A surface made mostly of phenylalanine, leucine and proline offers a binder plenty of nonpolar area to bury, but few polar side chains to fix its orientation. That is the problem posed by this site on hydroxymethylglutaryl-CoA reductase (NADPH) 1 from Gemmatimonadaceae, where a short helix lies beside several loops. The binder is a nanobody, numbered sequentially along its chain rather than by an antibody scheme. All structures here are computed, and every statement about binding is a prediction from a modelled interface, not a measurement.

Target sequence, possibly a single domain of the enzyme: MFFQSMLKKLYTIGSLQATDDGFRFQLKNRLLPAKLLGVRRVAVDGRDVPLDGAELVTGDGRVLRPSDVSPATPLEFDLGETFDVRLRGAPLAPGPHAIAIEFSSEPFGALALDVEDTLAG

Starting nanobody: QVQLQESGGGLVQPGGSLRLSCAASGSIFRIIIIGWYRQVPGKERELVATIQSNGETNFADSARGRFTISRGNAKNTVYLQMNNLKPEDTAVYYCWSLSRNSGLTDTWGQGTQVTVSS

Modelled complex:
Amino acid sequence: MFFQSMLKKLYTIGSLQATDDGFRFQLKNRLLPAKLLGVRRVAVDGRDVPLDGAELVTGDGRVLRPSDVSPATPLEFDLGETFDVRLRGAPLAPGPHAIAIEFSSEPFGALALDVEDTLAG
Amino acid sequence: QVQLQESGGGLVQPGGSLRLSCAASGSIFRIIIIGWYRQVPGKERELVATIQSNGETNFADSARGRFTISRGNAKNTVYLQMNNLKPEDTAVYYCWSLSRNSGLTDTWGQGTQVTVSS
Repeated sequence: MFFQSMLKKLYTIGSLQATDDGFRFQLKNRLLPAKLLGVRRVAVDGRDVPLDGAELVTGDGRVLRPSDVSPATPLEFDLGETFDVRLRGAPLAPGPHAIAIEFSSEPFGALALDVEDTLAG
Repeated sequence: QVQLQESGGGLVQPGGSLRLSCAASGSIFRIIIIGWYRQVPGKERELVATIQSNGETNFADSARGRFTISRGNAKNTVYLQMNNLKPEDTAVYYCWSLSRNSGLTDTWGQGTQVTVSS
């Protein structure tokens, strides 16, 4: 119960924004240190978003793709660190959206979170 | 399936030391991470320190350099050694564990009061 509620706090509420070719949001580690071993799925309003154009932008400005993150090349995710997650897709309408994120981590394994965030018009 | 019991809290002067203990029982082989949170009245519980089953440790910035965390030889007890204590360390300290069974589950102890006061 507590761990699952903390997991939702990885998502920065209010960070959902439209971009030229999709949308972006921010993750910030407010939980426990971890290594990201892979991004498995992002969905908006129940529909999967293709990951082959996705980018992860670290707090120090590195641009990574989901394919750059694997058990062989894990990505550190320490307390206080942020990722700007950018995804390609159809324009999102202003208003509330359900966002689902599934990823692999160490030491926690496969994790999933669901949040609602609002895209400002 | 996991029960946690804290001990070792008390009243101490600034600059002093305390050692907290967390005794775990039940399905302890399933624990992947165990550690300590603390809570000041009116605030949310905050991380202090954790130790993973593989021995890796992590500390909140407020604890780094002053606190250490370890497991006893029997591996059913976790210790938090708190040195150079400050009034802002005053809180209820809770043991917390995360276990993997078919999914992830977490458990809290009842807490132990630490008071740092001149």

In the starting model, CDR3 and part of the framework meet the target's N-terminal residues, Met1 to Lys9, while all three CDRs reach the target loops bearing Leu32, Pro33, Pro107 and Phe108. Every mutation is in the binder, and each variant is made from and compared with the running best, initially this design.

## Variant 1: Ile32Trp and Arg100Trp

Ile32 in CDR1 rests against the target's Phe108, and Arg100 in CDR3 hydrogen-bonds to the backbone of target Pro107 and Phe108. With tryptophan at both positions, predicted binding is much weaker. The model cannot place the binder reliably; two large rings may crowd the same target loop.

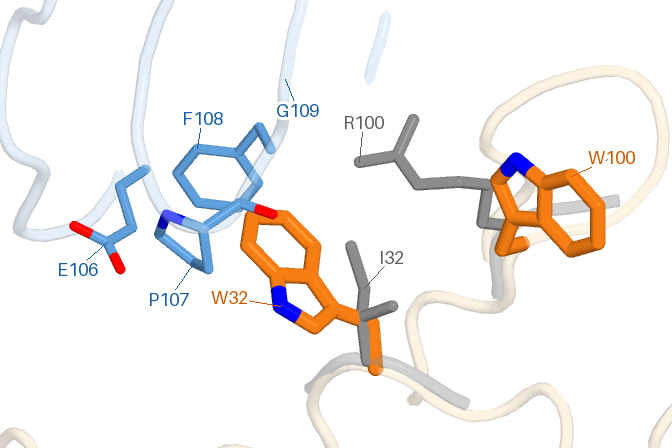
Ile32Trp and Arg100Trp laid onto the earlier pose, with old side chains gray, new ones orange and target residues 106 to 109 blue. The close-ups each come from a single predicted structure, whose polar contacts are dashed; the text follows the consensus of the predictions, so the two can differ.

## Variant 2: Leu98Phe and Leu104Ile

Both leucines belong to CDR3 and touch the target's Phe3, with Leu98 also reaching Phe108. The variant is a far poorer predicted binder, with no dependable pose. Both replacements are still nonpolar, which suggests that shape matters here as well as hydrophobicity.

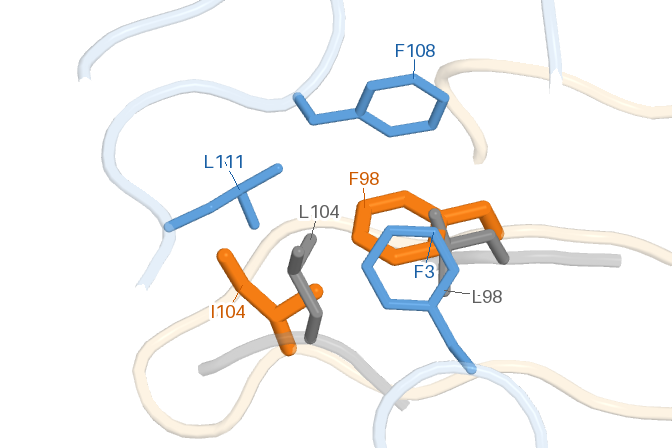
Leu98Phe and Leu104Ile with target Phe3, Phe108 and Leu111.

## Variant 3: Ile32Leu and Leu104Ile

These mutations only move a branch point, in the side chains that contact target Phe108 and Phe3 respectively. Predicted affinity is much lower, and the binder's placement becomes uncertain. Leu104Ile is shared with the previous variant, which makes it a suspect, though it is never tested alone.

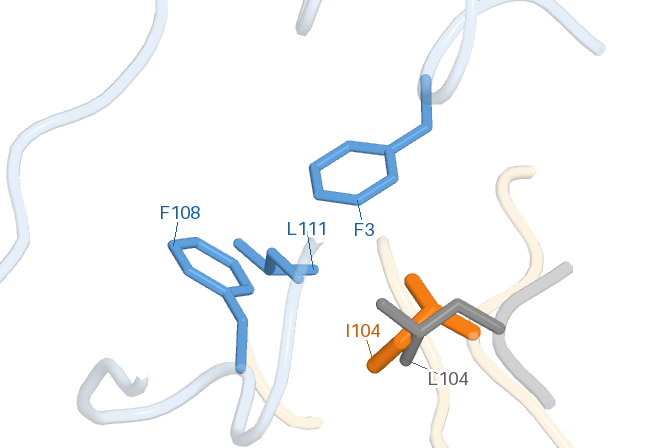
Leu104Ile with target Phe3, Phe108 and Leu111.

## Variant 4: Thr50Trp and Arg100Thr

Thr50 in CDR2 only grazes the target's Leu32, while Arg100 bonds to the backbone of target Pro107 and Phe108. The modelled interaction gets weaker. Trp50 lies against target Met6, Leu31 and Leu32, and binder Ile33 picks up Phe108, but Thr100 holds no lasting contact. Either the ring fits awkwardly or the added packing does not offset what the arginine supplied.

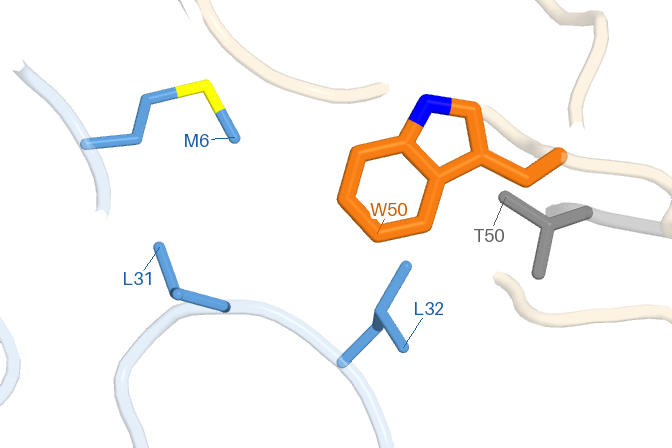
Thr50Trp with target Met6, Leu31 and Leu32.

## Variant 5: Ile33Asp and Arg100Ala

Ile33 in CDR1 contacts the target's Leu32, and Arg100 donates hydrogen bonds to the target backbone at Pro107 and Phe108. Together the mutations are predicted to be very harmful. No clear binding mode emerges, plausibly because a carboxylate is costly to bury beside a leucine, although the alanine may contribute.

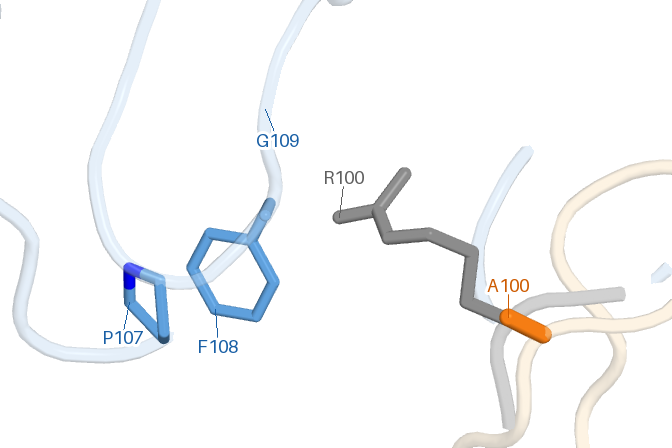
Arg100Ala laid onto the earlier pose, with target Pro107, Phe108 and Gly109.

## Variant 6: Leu98Asp and Arg100Ser

Leu98 bridges the target's Phe3 and Phe108, close to the backbone that Arg100 engages. Predicted binding is far weaker, and the model settles on no trustworthy arrangement. Aspartate between two aromatic rings would probably shed its water without finding a polar partner.

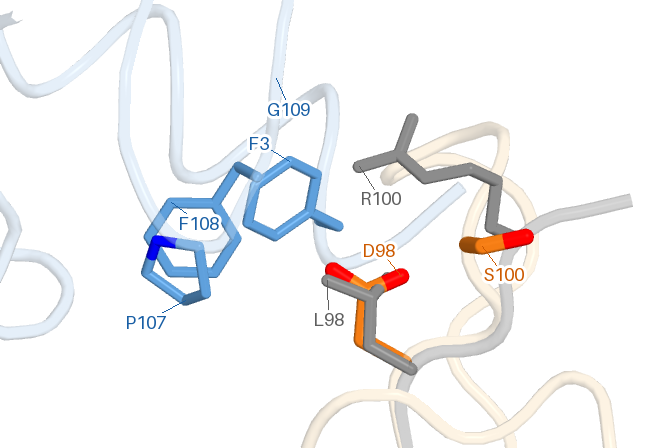
Leu98Asp and Arg100Ser laid onto the earlier pose, with target Phe3, Pro107, Phe108 and Gly109.

## Variant 7: Ile33Phe and Leu98Met

Ile33 touches target Leu32, and Leu98 touches target Phe3 and Phe108. Predicted affinity is lower. Met98 keeps both partners, and Phe33 spreads over target Leu32, Pro33, Pro107 and Phe108. Binder Ile32 and Arg100 also gain packing, but binder Trp96 loses target Phe3. The extra bulk may shift the binder away from the helix, so more contacts need not mean a better fit.

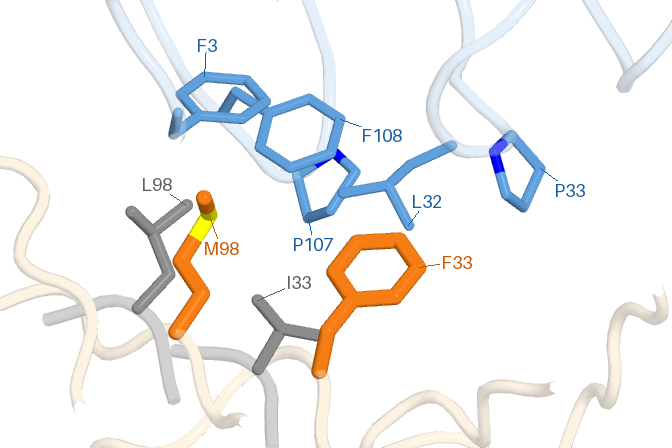
Ile33Phe and Leu98Met with target Phe3, Leu32, Pro33, Pro107 and Phe108.

## Variant 8: Leu104Asp and Asp106Thr

Leu104 leans on the target's Phe3. Asp106, also in CDR3, contacts target Phe2 and hydrogen-bonds to the backbone of Met1, Phe2 and Phe3. The modelled interaction gets much weaker, leaving the pose unresolved. A carboxylate suits the exposed backbone NH groups at the start of a helix, and this variant in effect moves it from there to an aromatic surface.

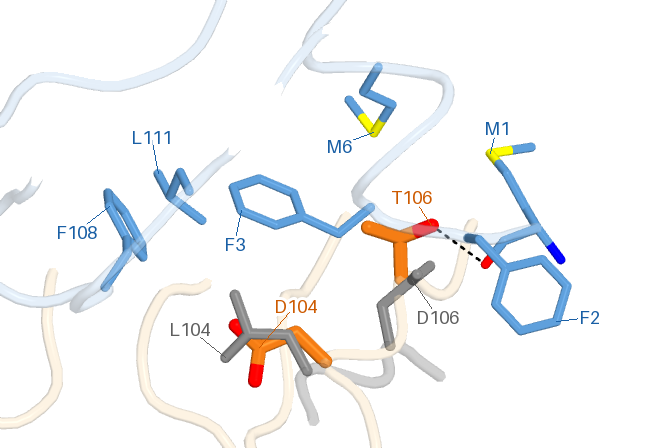
Leu104Asp and Asp106Thr with target Met1, Phe2, Phe3, Met6, Phe108 and Leu111.

## Variant 9: Gln52His and Asn58Ala

These CDR2 residues each meet a target proline: Gln52 touches Pro107 and Asn58 touches Pro33. The result is a poorer predicted binder. Both contacts survive, and binder Ile33 gains target Phe108, so the contacts do not explain the decline.

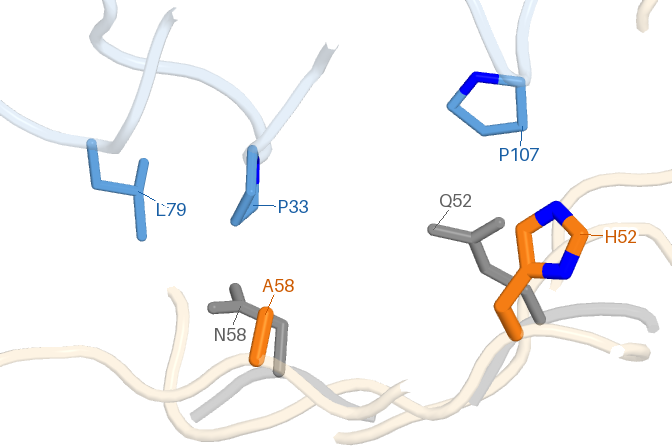
Gln52His and Asn58Ala with target Pro33, Leu79 and Pro107.

## Variant 10: Asn58Phe and Leu98Phe

Asn58 sits against target Pro33, and Leu98 between target Phe3 and Phe108. Predicted affinity falls sharply, with no credible complex. Both variants containing Leu98Phe behave this way, hinting that a rigid ring does not fit there. The share due to Phe58 is unknown.

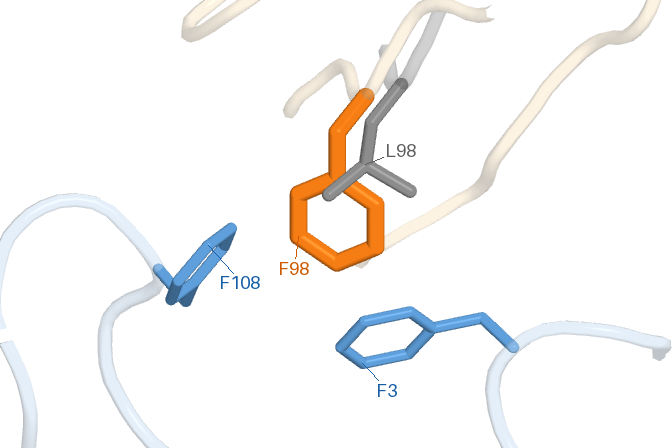
Leu98Phe with target Phe3 and Phe108.

## Variant 11: Leu98Asn and Arg100Tyr

Leu98 contacts the target's Phe3 and Phe108, and Arg100 bonds to the backbone of Pro107 and Phe108. This pair is predicted to be strongly harmful, and the binder has no well-defined position. Asparagine is near leucine in size, but its amide is probably a poor match for two phenyl rings.

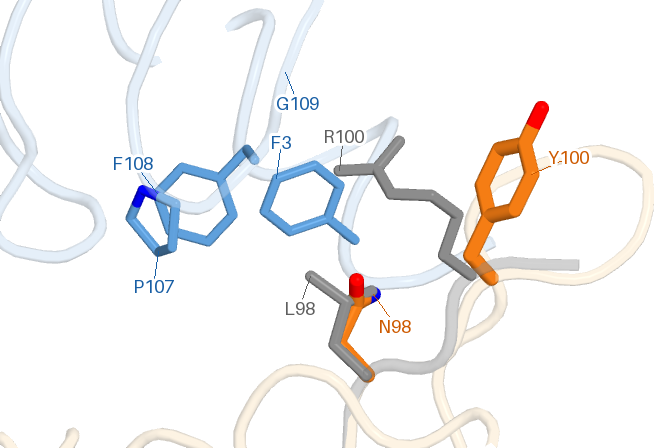
Leu98Asn and Arg100Tyr laid onto the earlier pose, with target Phe3, Pro107, Phe108 and Gly109.

## Variant 12: Asn54Ser

Asn54 in CDR2 makes no persistent contact with the target. The mutation is predicted to be harmless but brings no gain. Serine also stays clear of the target, as fits a position outside the interface. The starting design remains the running best.

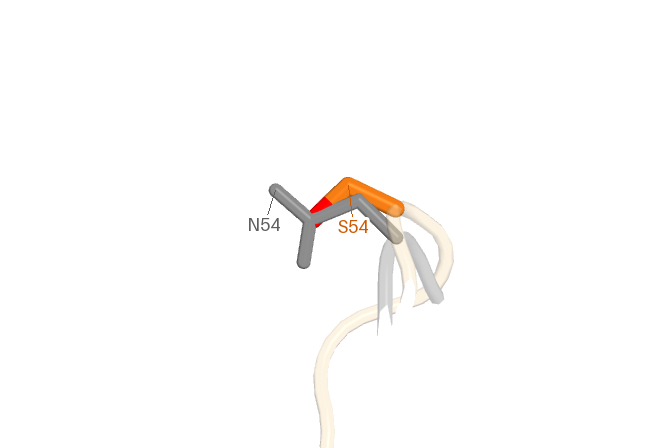
Asn54Ser, with no target residue near enough to be drawn.

## Variant 13: Gln52Tyr and Glu56Lys

Gln52 touches the target's Pro107, while Glu56, also in CDR2, has no stable partner. Predicted binding is stronger, and both mutations enter the running best. Tyr52 contacts target Pro33 and Pro107 and hydrogen-bonds to the Pro33 backbone. Lys56 forms a salt bridge with target Asp78, and binder Ile33 gains Phe108. Tyrosine offers prolines a flat face along with a hydroxyl, and lysine suits an acidic neighbour, so either could account for the gain.

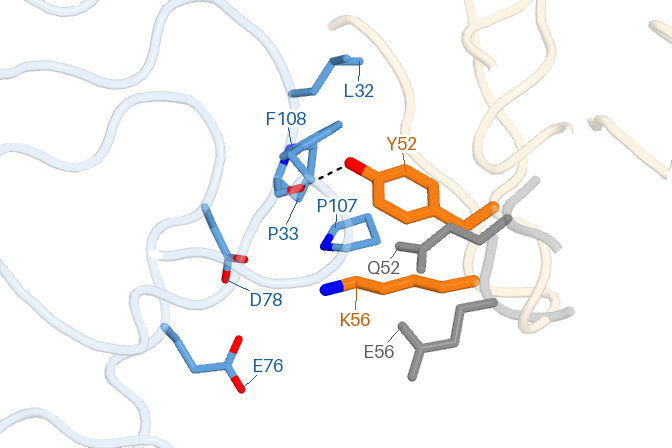
Gln52Tyr and Glu56Lys with target Leu32, Pro33, Glu76, Asp78, Pro107 and Phe108.

## Variant 14: Arg100Leu and Leu104Phe

Arg100 still bonds to the target backbone at Pro107 and Phe108, and Leu104 now touches both target Phe3 and Phe108. The modelled interaction gets weaker. Phe104 keeps those partners and adds target Leu111, while Leu100 merely brushes the loop. The lost hydrogen bonds, the greater bulk at 104, or both may be responsible.

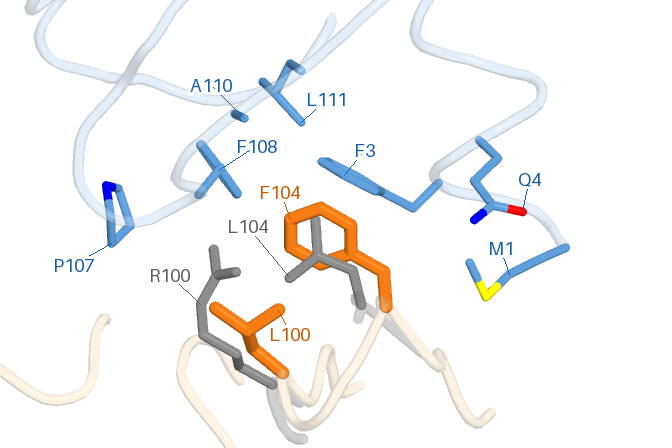
Arg100Leu and Leu104Phe with target Met1, Phe3, Gln4, Pro107, Phe108, Ala110 and Leu111.

## Variant 15: Ile33Arg and Trp96Leu

Ile33 rests on target Phe108, and Trp96 in CDR3 spans target Phe2, Phe3, Met6 and Leu32. The variant is a much poorer predicted binder and cannot be positioned with confidence. Leucine is unlikely to fill the indole's space, and arginine brings a charge into nonpolar surroundings.

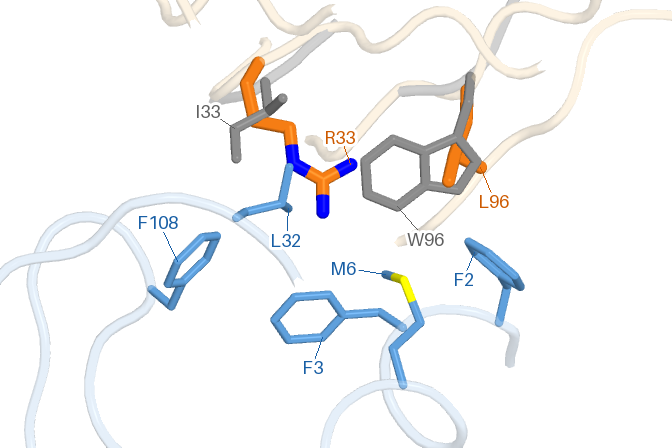
Ile33Arg and Trp96Leu laid onto the earlier pose, with target Phe2, Phe3, Met6, Leu32 and Phe108.

## Variant 16: Leu98His and Asp106Ala

Leu98 lies against target Phe3 and Phe108. Asp106 touches target Met1 and Phe2 and bonds to the backbone of Phe2 and Phe3. Predicted affinity is far lower, without a reliable pose. Alanine's side chain cannot accept those hydrogen bonds, and histidine is probably too polar or too rigid for leucine's place.

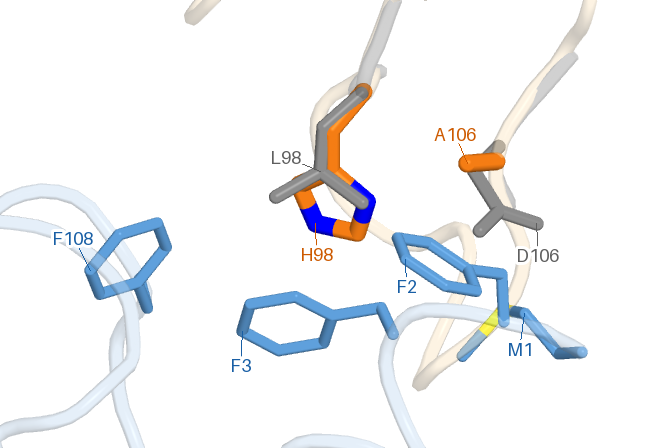
Leu98His and Asp106Ala laid onto the earlier pose, with target Met1, Phe2, Phe3 and Phe108.

## Variant 17: Thr57Leu and Asn58Ile

In CDR2, Thr57 has no regular contact with the target, and Asn58 touches its Pro33. The pair is predicted to be helpful and joins the running best. Ile58 keeps the proline contact, Leu57 finds no partner, and binder Leu47 regains target Leu32. A medium-sized aliphatic group may cover proline better than an amide does, though Leu57 could act indirectly. The salt bridge from binder Lys56 to target Asp78 disappears, so it seems dispensable.

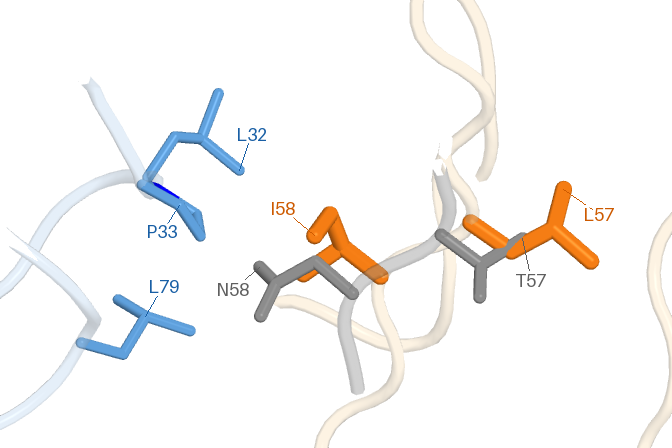
Thr57Leu and Asn58Ile with target Leu32, Pro33 and Leu79.

## Variant 18: Ile33Val

Ile33 contacts the target's Leu32 and Phe108, and valine is one carbon shorter. Predicted affinity is higher, making this the running best. Val33 only skims those two residues, and binder Leu104 loses target Phe108. Here the gain belongs to a single mutation, but the contacts do not explain it. Relief of crowding is a possibility that also fits the decline seen with Phe33.

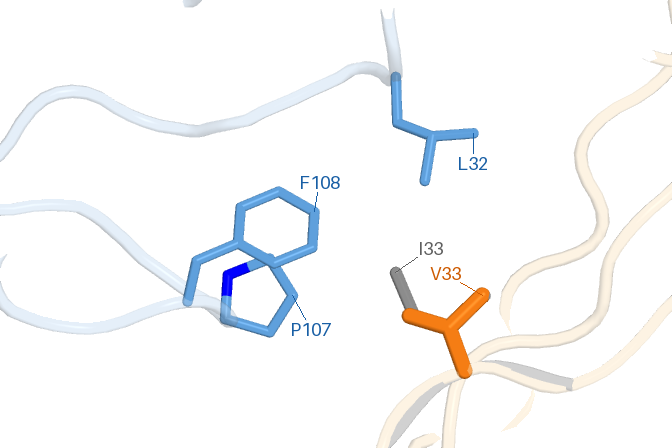
Ile33Val with target Leu32, Pro107 and Phe108.

## Variant 19: Arg100Tyr and Thr105Ile

Arg100 bonds to the backbone of target Pro107 and Phe108 and also lies against Phe108. Thr105 in CDR3 just reaches target Met1. Predicted binding is about the same, and the running best is unchanged. Tyr100 makes only glancing contact with Phe108, Ile105 likewise with Met1, and binder Leu104 regains Phe108. The arginine's hydrogen bonds therefore appear replaceable in this setting, which points towards Leu98Asn as the larger problem in variant 11.

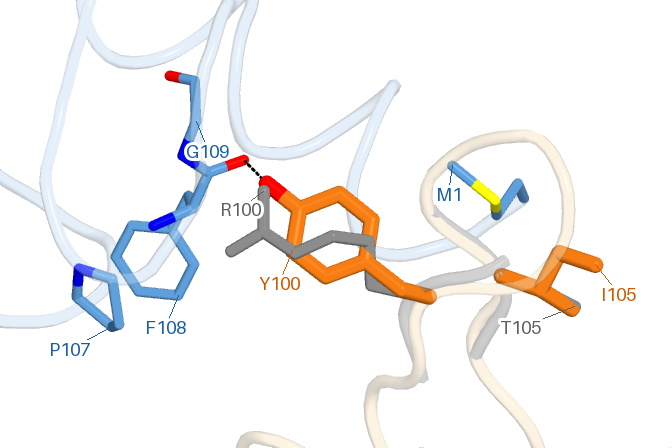
Arg100Tyr and Thr105Ile with target Met1, Pro107, Phe108 and Gly109.

## The resulting design

The best design overall is variant 18, carrying Ile33Val, Gln52Tyr, Glu56Lys, Thr57Leu and Asn58Ile. Its predicted binding is much stronger than that of the starting nanobody, and its interface is modelled with confidence.

Final nanobody: QVQLQESGGGLVQPGGSLRLSCAASGSIFRIIVIGWYRQVPGKERELVATIYSNGKLIFADSARGRFTISRGNAKNTVYLQMNNLKPEDTAVYYCWSLSRNSGLTDTWGQGTQVTVSS

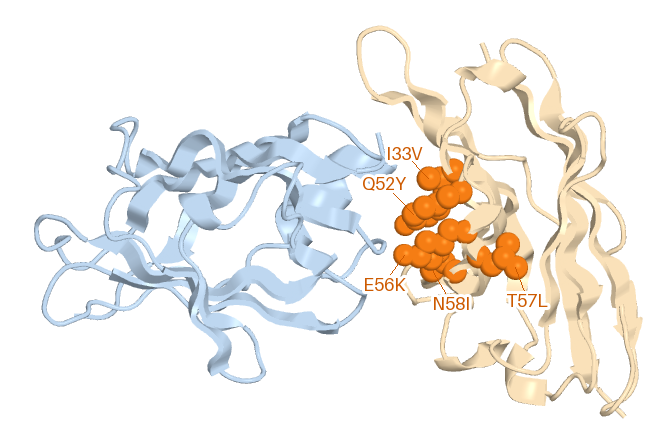
The whole final complex, with the target pale blue, the binder pale orange and the side chains that differ from the start as orange spheres.

## What the target wants

The predictions favor a close nonpolar fit around the target's Phe2, Phe3, Leu32 and Phe108. On the binder, that means a broad ring at Trp96, leucines at 98 and 104, and Ile32 against Phe108. Framework residues complete the surface, with Tyr37 and Trp108 on target Phe2 and Leu47 on target Leu32.

Around this core, the models favor binder Asp106 accepting a hydrogen bond from the backbone at the start of the target helix, and they retain the salt bridge from binder Glu44 to target Lys9. Binder Arg100 is a reasonable partner for the backbone of target Pro107 and Phe108, but does not appear essential. The predicted gains come from CDR1 and CDR2: a small nonpolar valine at 33, and variants that place Tyr52 and Ile58 against the target's prolines.

The predictions argue against charge at binder positions 33, 98 and 104, against polar groups or rings at 98, and against removing Trp96 or Asp106. They also discourage adding bulk merely to collect contacts, since the variants with Trp50, Phe33 and Phe104 each touch more of the target at that position yet are poorer predicted binders. Because most mutations come in pairs, these preferences are inferences, and only the benefit of Ile33Val is isolated.